Designing a nanobody against HigB

The target is the bacterial mRNA interferase HigB: MRIIKAATIREMAHDHPRAEMALVRWLRISKAARWRHLAEVRTAFRAADEVKVASGRTVVVFNIGGNKNRLIAAIHYNMGKLYVLGFMSHREYSLDRWKESL

The starting nanobody, numbered sequentially rather than by an antibody scheme: DVQLQESGGGSVQAGGSLTLSCTASGLTSSIVGMGWYRQAPGKERELIATIIFPGPPKYKDSVQGRFIITRDNTGDNTKSTVTLQMNRLKPEDTAVYYCNTVGITRFRHTWGQGTRVTVSS

Co-folded model of the target and the binder:
Amino acid sequence: MRIIKAATIREMAHDHPRAEMALVRWLRISKAARWRHLAEVRTAFRAADEVKVASGRTVVVFNIGGNKNRLIAAIHYNMGKLYVLGFMSHREYSLDRWKESL
Amino acid sequence: DVQLQESGGGSVQAGGSLTLSCTASGLTSSIVGMGWYRQAPGKERELIATIIFPGPPKYKDSVQGRFIITRDNTGDNTKSTVTLQMNRLKPEDTAVYYCNTVGITRFRHTWGQGTRVTVSS
Repeated sequence: MRIIKAATIREMAHDHPRAEMALVRWLRISKAARWRHLAEVRTAFRAADEVKVASGRTVVVFNIGGNKNRLIAAIHYNMGKLYVLGFMSHREYSLDRWKESL
Repeated sequence: DVQLQESGGGSVQAGGSLTLSCTASGLTSSIVGMGWYRQAPGKERELIATIIFPGPPKYKDSVQGRFIITRDNTGDNTKSTVTLQMNRLKPEDTAVYYCNTVGITRFRHTWGQGTRVTVSS
């Protein structure tokens, strides 16, 4: 997938040292992949899930560093593009406030 | 961090058109999206139109086909501008319209001051 932007993942890794290895692994796998739908994403990231947000868009949520953090992305499967939107703790994610922002 | 400047509000008769504009300046590389919300008297602020990245815009059903949000990618890379073309306006569209930006990572909102739109019968 073309990651937009890979530099954002590197910044997140710098700001979150405990998640760095998981973020770097996520970036490597996602860059090498050519996912066409969620089922293919789940072959690499079993816990990946689709979430509908306030705008009516669907985003994909990844577990990073086990169950500690969530990476939020928009995937345009037909274009082979993945847009990095957000990264937050499991606690922040579970409050569901982030869904109202998208 | 990010500064917002809104323009284009006013009064119009039903069936008329207005164009709202919003420019975000400052750290615009930290923005994942921009949008328009509105708040009618006695109601909660509601999302009406958004753009996230170069992806397609999304609209609330009540404005679908009448409102057009466009992102201007021309000019200075330190600024991001969106317009809201509002066509076939109805009295129900009367509200204060707020531009906003959505920040990367934790999706923090930055809000404009609001611009009033009044649609009379």

All structures and binding effects described here come from computation, not experiment.

1. What do R106K and F107V do in the nanobody's CDR3? Result: The variant underperforms in silico, and the starting sequence remains the working design. Originally, R106 forms a salt bridge with HigB E92, while F107 packs against target I72, L85, G86, M88, W98, S101 and L102. The variant has no reliable pose. Lysine keeps the charge, so the likelier problem is that valine is too short for this largely hydrophobic pocket.

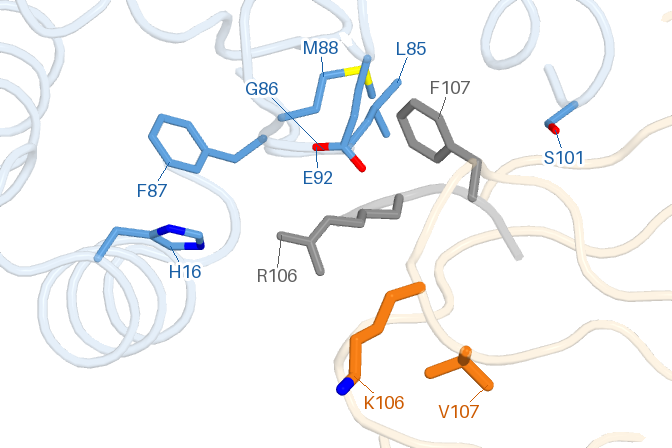
R106K and F107V overlaid on the earlier pose near HigB M88 and E92, with old side chains gray, new ones orange and target residues blue. Throughout, dashed lines are the polar contacts of just the one model drawn; the text counts only contacts that most of the models share.

2. How do F53L and K58R in CDR2 fare with V102I in CDR3? Result: Predicted binding is about the same, and the mutations are not kept. Position 53 trades a slight contact with HigB Y83 for slight ones with R57 and L85, position 58 moves from target R57 to S55, and position 102 still grazes target S101. The pose shifts, with gains and losses that may cancel: nanobody I52, for example, gains a hydrogen bond to HigB R57 as T50 and P56 lose bonds to it.

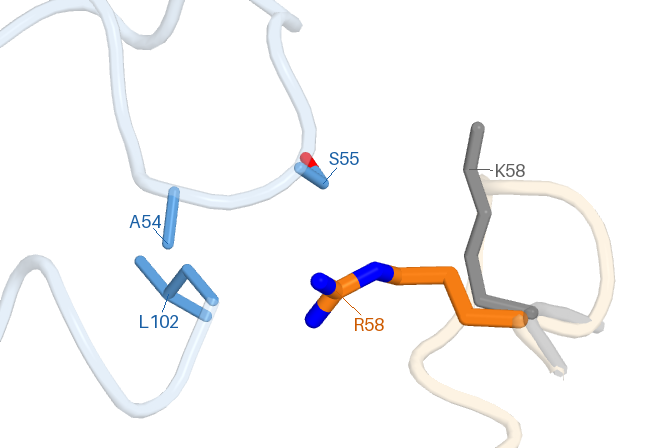
K58R beside HigB A54, S55 and L102, with the old binder overlaid on the new pose.

3. What happens with T50L, I52W and P56E, all in CDR2? Result: The calculation disfavors them. All three original residues meet HigB R57, T50 and P56 through hydrogen bonds and I52 through packing. No dependable pose emerges. Leucine lacks threonine's hydroxyl and tryptophan may crowd the site, while glutamate's potential attraction to R57 does not rescue the set.

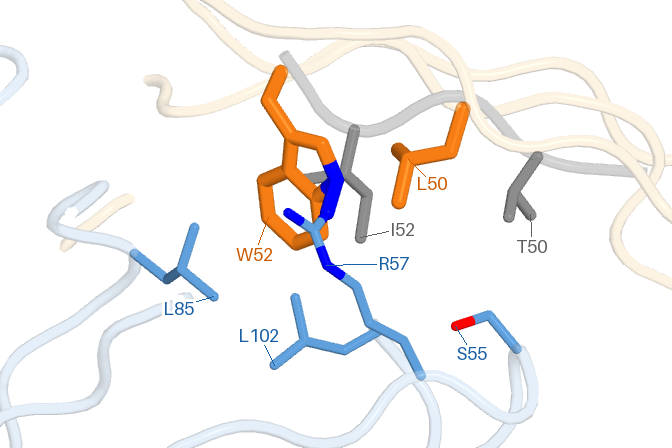
T50L and I52W near HigB S55, R57, L85 and L102.

4. What is the effect of K58R in CDR2 with R106E in CDR3? Result: Predicted binding is weaker. The modelled complex becomes uncertain, whereas the working design has K58 against HigB R57 and R106 paired with E92. Since K58R was tolerated within trial 2, suspicion falls on R106E, which would put a negative charge beside the target's glutamate.

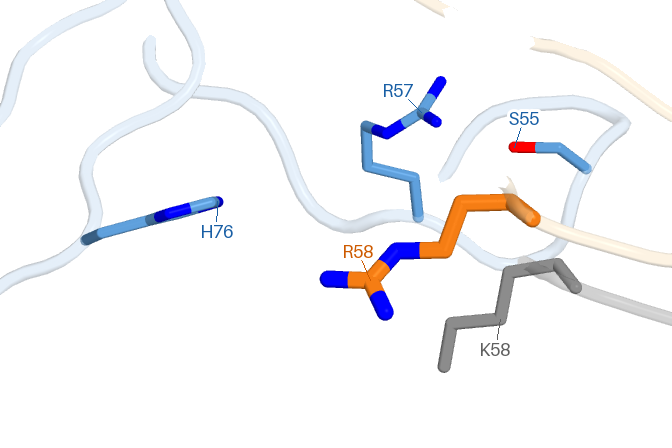
K58R near HigB S55, R57 and H76.

5. How does the nanobody respond to T50Y, I52D and F107N? Result: This set is expected to reduce affinity. It alters both the CDR2 contacts with HigB R57 and the CDR3 residue in the pocket by target M88 and W98, and it yields no convincing pose. Polar asparagine seems a poor partner for those nonpolar side chains, though the CDR2 mutations may share the blame.

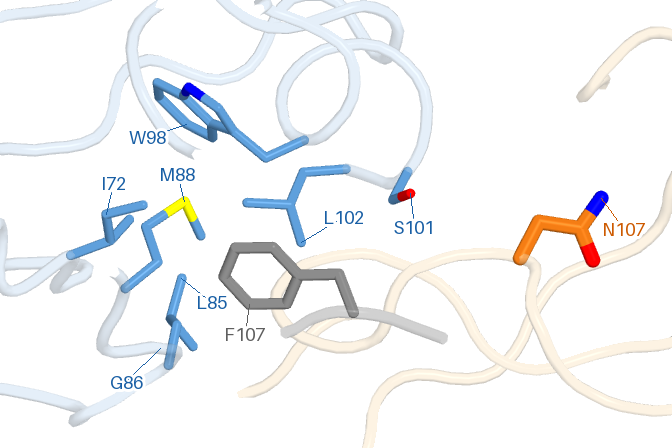
F107N overlaid on the earlier pose among HigB I72, M88, W98 and L102.

6. What follows from F53I in CDR2 with I104F and F107I in CDR3? Result: The combination underperforms in silico. Nanobody F53 had only brushed HigB Y83, but I104 packed on target T8 and L85, and F107 occupied the pocket. The new binding geometry is unclear. All three positions stay hydrophobic, suggesting that shape matters too: a ring may be too bulky at 104, and isoleucine's branch next to the backbone awkward at 107.

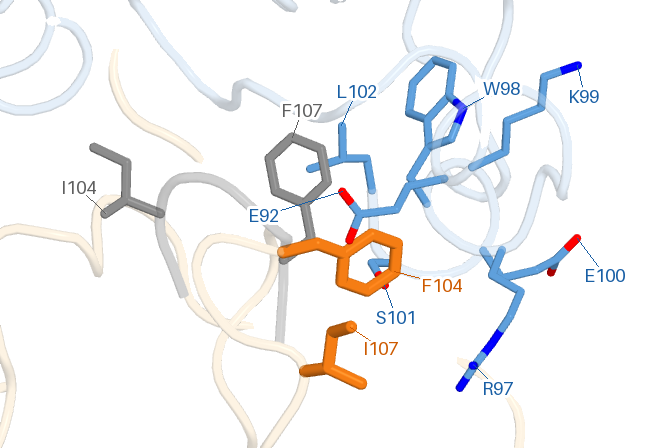
I104F and F107I overlaid on the earlier pose near HigB W98, S101 and L102.

7. What does I104N do by itself? Result: It weakens predicted binding. Isoleucine at this CDR3 position rests on HigB's helix residue T8 and strand residue L85, and with asparagine the nanobody cannot be placed reliably. The side chains are similar in size, so this single mutation suggests that the site needs nonpolar character. Burying an amide is costly unless it finds hydrogen-bonding partners.

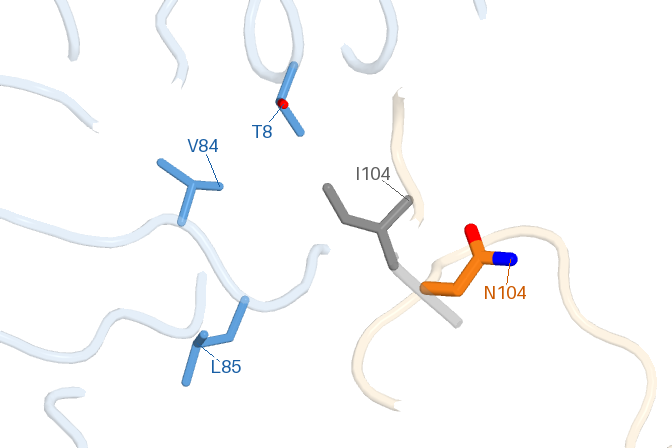
I104N beside HigB T8, V84 and L85.

8. How do F53M in CDR2 and F107T in CDR3 compare with the working design? Result: The pair is disfavored by the calculation, and its pose is unresolved. F53 contributed only a glancing contact with HigB Y83, so F107T is the more plausible cause. Threonine is short and partly polar, and probably cannot reach across the pocket from target L85 to W98.

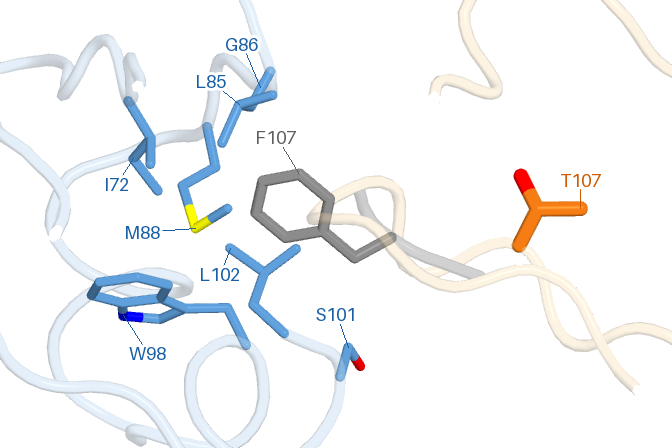
F107T overlaid on the earlier pose near HigB L85, M88, W98 and L102.

9. What about T28I in CDR1 with F53L and K58N in CDR2? Result: Affinity is expected to fall. T28 had no lasting target contact, F53 grazed HigB Y83, and K58 lay against R57. No trustworthy pose replaces that arrangement. Asparagine may be too short to reproduce lysine's packing, but the contacts do not single out a cause.

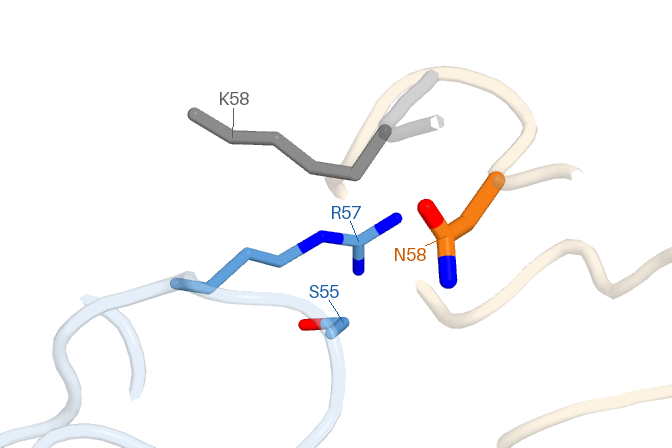
K58N near HigB S55 and R57.

10. Where do T50V in CDR2 and V102F and T105A in CDR3 lead? Result: Predicted binding is weaker, with no well-defined complex. Valine removes the T50 hydroxyl that can bond to HigB R57, and phenylalanine adds bulk where V102 skimmed target S101. T105 bonded backbone to backbone with target L85 and F87. Alanine could do likewise, but it favors extended conformations less than threonine does.

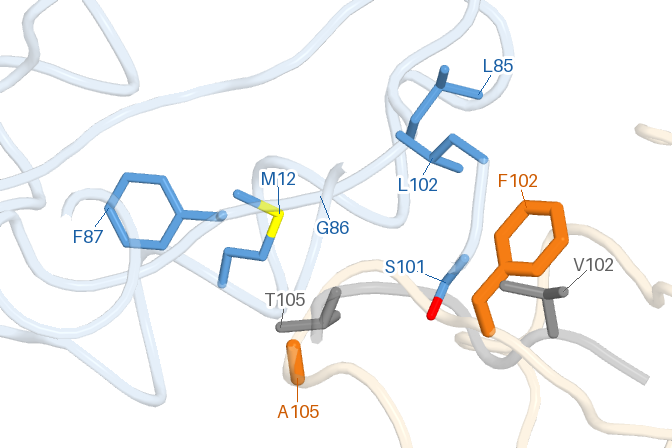
V102F and T105A near HigB L85, F87 and S101.

11. How do T50P and P56A in CDR2 combine with F107V in CDR3? Result: Together they underperform in silico, so the starting sequence is still the working design. T50 and P56 both used their backbones to bond to HigB R57, and moving proline from position 56 to 50 could reshape that loop. Valine again shrinks the pocket residue, and as in trial 1, the pose is indeterminate.

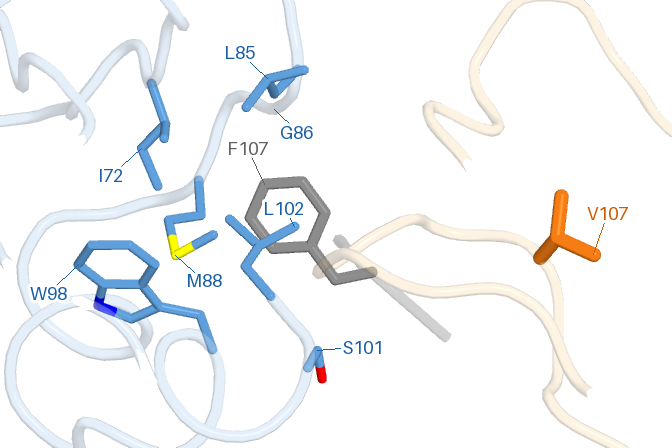
F107V overlaid on the earlier pose among HigB I72, L85, M88 and W98.

12. What does G33R alone do in CDR1? Result: The calculation favors it, and it joins the working design. Glycine made no consistent target contact, while arginine just reaches HigB E100 and S101, where the glutamate may attract its positive charge. The pose also shifts. Nanobody P54 now bonds to target R57 and packs on H76, and nanobody G75 bonds to target K5, while T50, P56 and K58 lose contacts with R57. The predicted gain may owe more to this repositioning than to arginine's light touch.

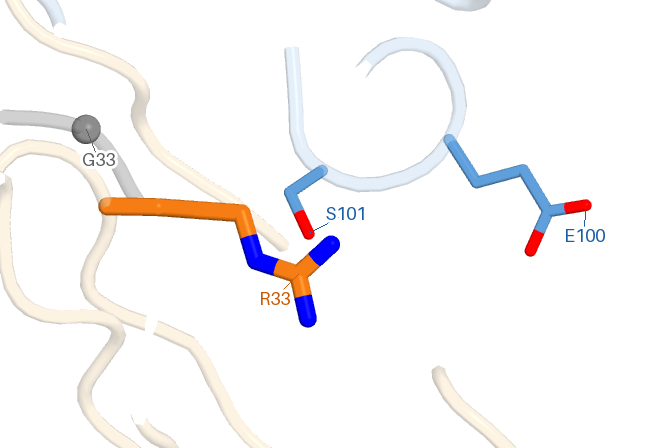
G33R beside HigB E100 and S101.

13. What comes of S30N in CDR1 with I104F and R106T in CDR3? Result: Predicted binding is far weaker, and no credible pose remains. In the working design, S30 hydrogen-bonds to HigB T8 and R106 pairs with E92. I104 nestles among target T8, M12, V84, L85 and G86, and both it and R106 bond to the F87 backbone. A phenyl ring at 104 could disrupt that close fit, though its effect is not isolated.

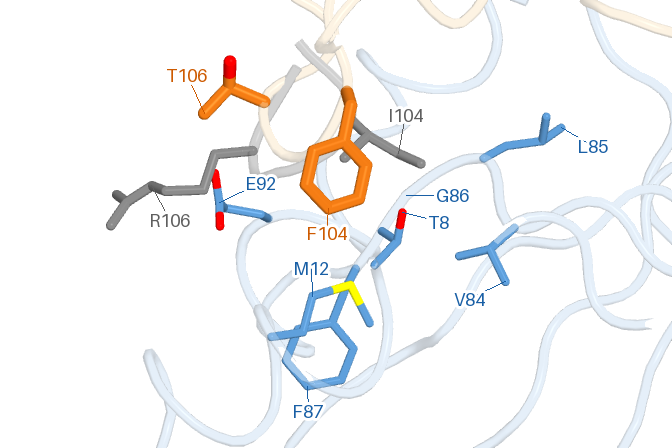
I104F and R106T near HigB M12, L85, F87 and E92.

14. What if CDR1 instead carries R33N? Result: This is expected to reduce affinity, so R33 stays. Arginine only skims HigB E100 and S101, yet with asparagine the pose becomes unreliable. Neither glycine nor asparagine matches arginine here, which suggests that reach, positive charge or both are useful.

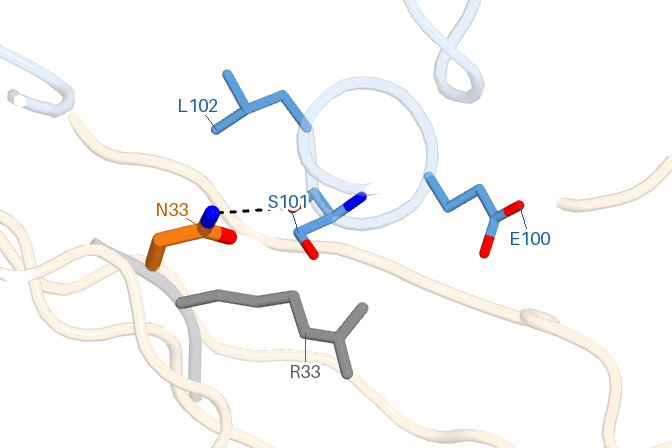
R33N near HigB E100, S101 and L102.

15. How do F53L in CDR2 and H109Q in CDR3 perform? Result: They outperform the working design in silico and are carried forward. F53 packed on HigB I4 and Y83, whereas L53 bonds through its backbone to R57. Position 109 gives up a faint contact with target S101, and the nanobody's G75 bond to K5 and I104 packing on M12 disappear. Leucine may let CDR2 settle differently, but F53L brought no gain within trials 2 and 9, so its partners or the presence of R33 may matter.

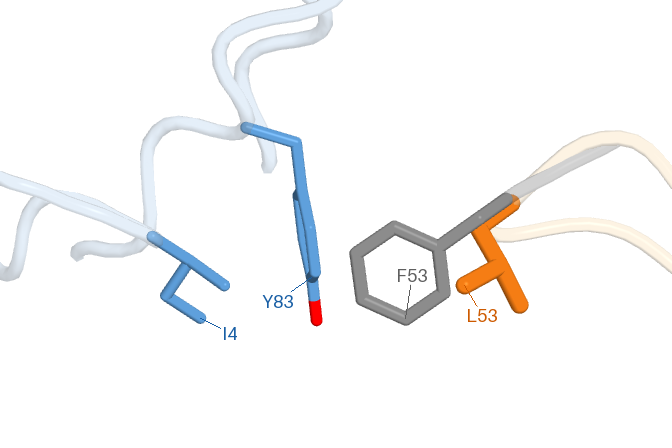
F53L beside HigB I4 and Y83.

16. What do two glycines, P54G in CDR2 and R106G in CDR3, bring? Result: Predicted binding is stronger, and both enter the working design. Position 54 exchanges packing on HigB H76 and Y83 for a backbone hydrogen bond to H76. Position 106 loses packing on target H16 and E92 but keeps its backbone bond to F87. Nanobody R33 now bonds to the target S101 backbone and L53 packs on L85, while nanobody S30 and T105 release target E11 and D15, respectively. Glycine's flexibility may let the loops seat better, and arginine at 106 appears dispensable here.

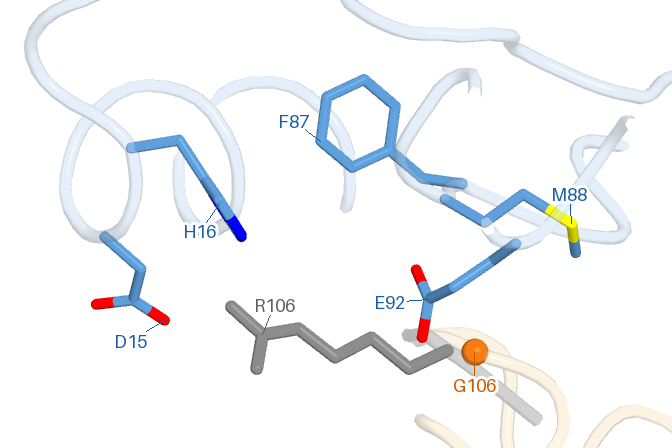
R106G near HigB H16, F87 and E92.

17. What is the outcome of L53R in CDR2 with I104T and F107E in CDR3? Result: The calculation strongly disfavors the set and cannot settle on a pose. L53 packed on HigB Y83 and L85, I104 on V84, L85 and G86, and F107 in the pocket by M88 and W98. Placing charged or polar groups at all three sites probably sacrifices nonpolar packing and makes them costly to shield from water.

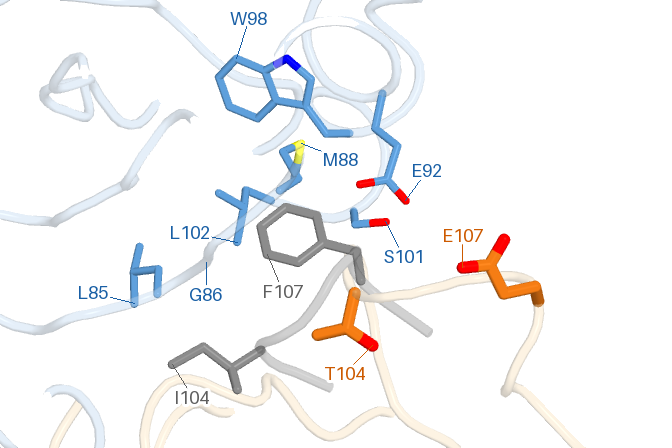
I104T and F107E overlaid on the earlier pose near HigB L85, M88 and W98.

18. What happens with S29D in CDR1 and G103L and F107L in CDR3? Result: They are expected to enhance affinity, and all three are kept. Positions 29 and 103 have no stable target contact before or after. L107 retains packing on HigB G86, M88, W98 and L102, loses it on I72, L85 and S101, and gains a backbone hydrogen bond to S101. Nanobody K58 also bonds to the target S55 backbone, and I104 regains target M12. Leucine branches farther from the backbone than valine or isoleucine, which may suit the pocket, but the credit cannot be divided.

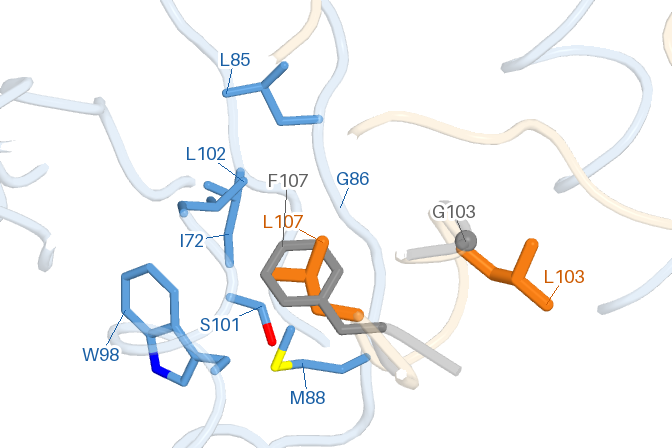
G103L and F107L near HigB G86, M88, W98 and L102.

19. How do T28V in CDR1 and G55L in CDR2 fare? Result: Predicted binding is much weaker, and the working design is unchanged. Position 28 still makes no regular target contact. G55 only brushed HigB R57, while L55 packs on R57 and Y83. However, nanobody L53 loses its bond to R57 and its packing on Y83, and I52 leaves target L102. The added side chain appears to displace its neighbors from more useful contacts.

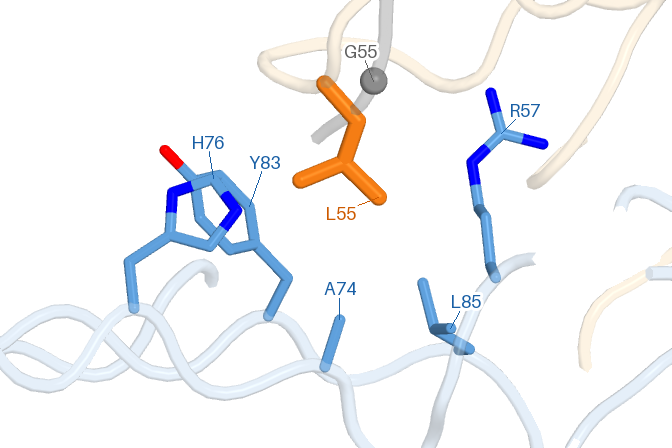
G55L among HigB R57, H76, Y83 and L85.

The best design overall comes from trial 18 and carries S29D, G33R, F53L, P54G, G103L, R106G, F107L and H109Q. It far outperforms the start in silico, and its interface is predicted with confidence.

Its sequence is: DVQLQESGGGSVQAGGSLTLSCTASGLTDSIVRMGWYRQAPGKERELIATIILGGPPKYKDSVQGRFIITRDNTGDNTKSTVTLQMNRLKPEDTAVYYCNTVLITGLRQTWGQGTRVTVSS

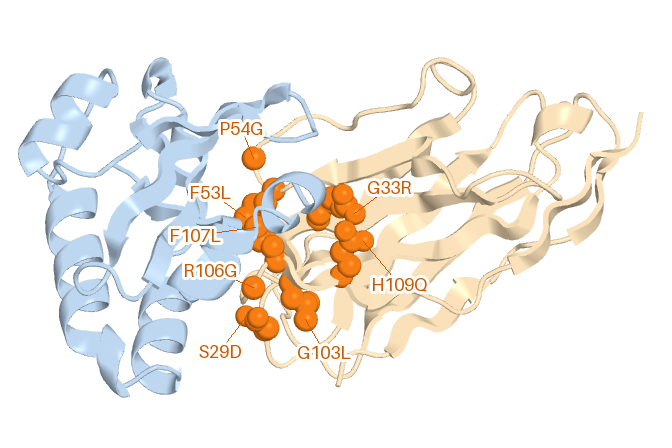
The final complex, with HigB pale blue, the nanobody pale orange and side chains that differ from the start as orange spheres.

What does HigB want from a binder? The predictions favor a CDR3 that lies along the target strand from V84 to M88, with the backbones of nanobody positions 104 and 106 bonded to target F87. They favor isoleucine at 104, against target M12, V84, L85 and G86, and leucine or phenylalanine at 107, in the pocket by target M88, W98 and L102. Glycine serves at 106, so a salt bridge to target E92 appears optional.

Around that core, the predictions favor arginine at nanobody position 33, reaching the backbone of target S101, and nonpolar V32 and L53 on target L85. In CDR2 they favor I52 against target L102 and glycines at 54 and 55, with the backbones of L53 and G54 bonded to target R57 and H76, respectively.

The designs they disfavor carry polar or aromatic residues at 104, polar residues or ones branched next to the backbone at 107, a negative charge at 106, or bulk at 55. Most of these mutations were tested only in combination, so the firmest single-position predictions are for arginine at 33 and for isoleucine over asparagine at 104.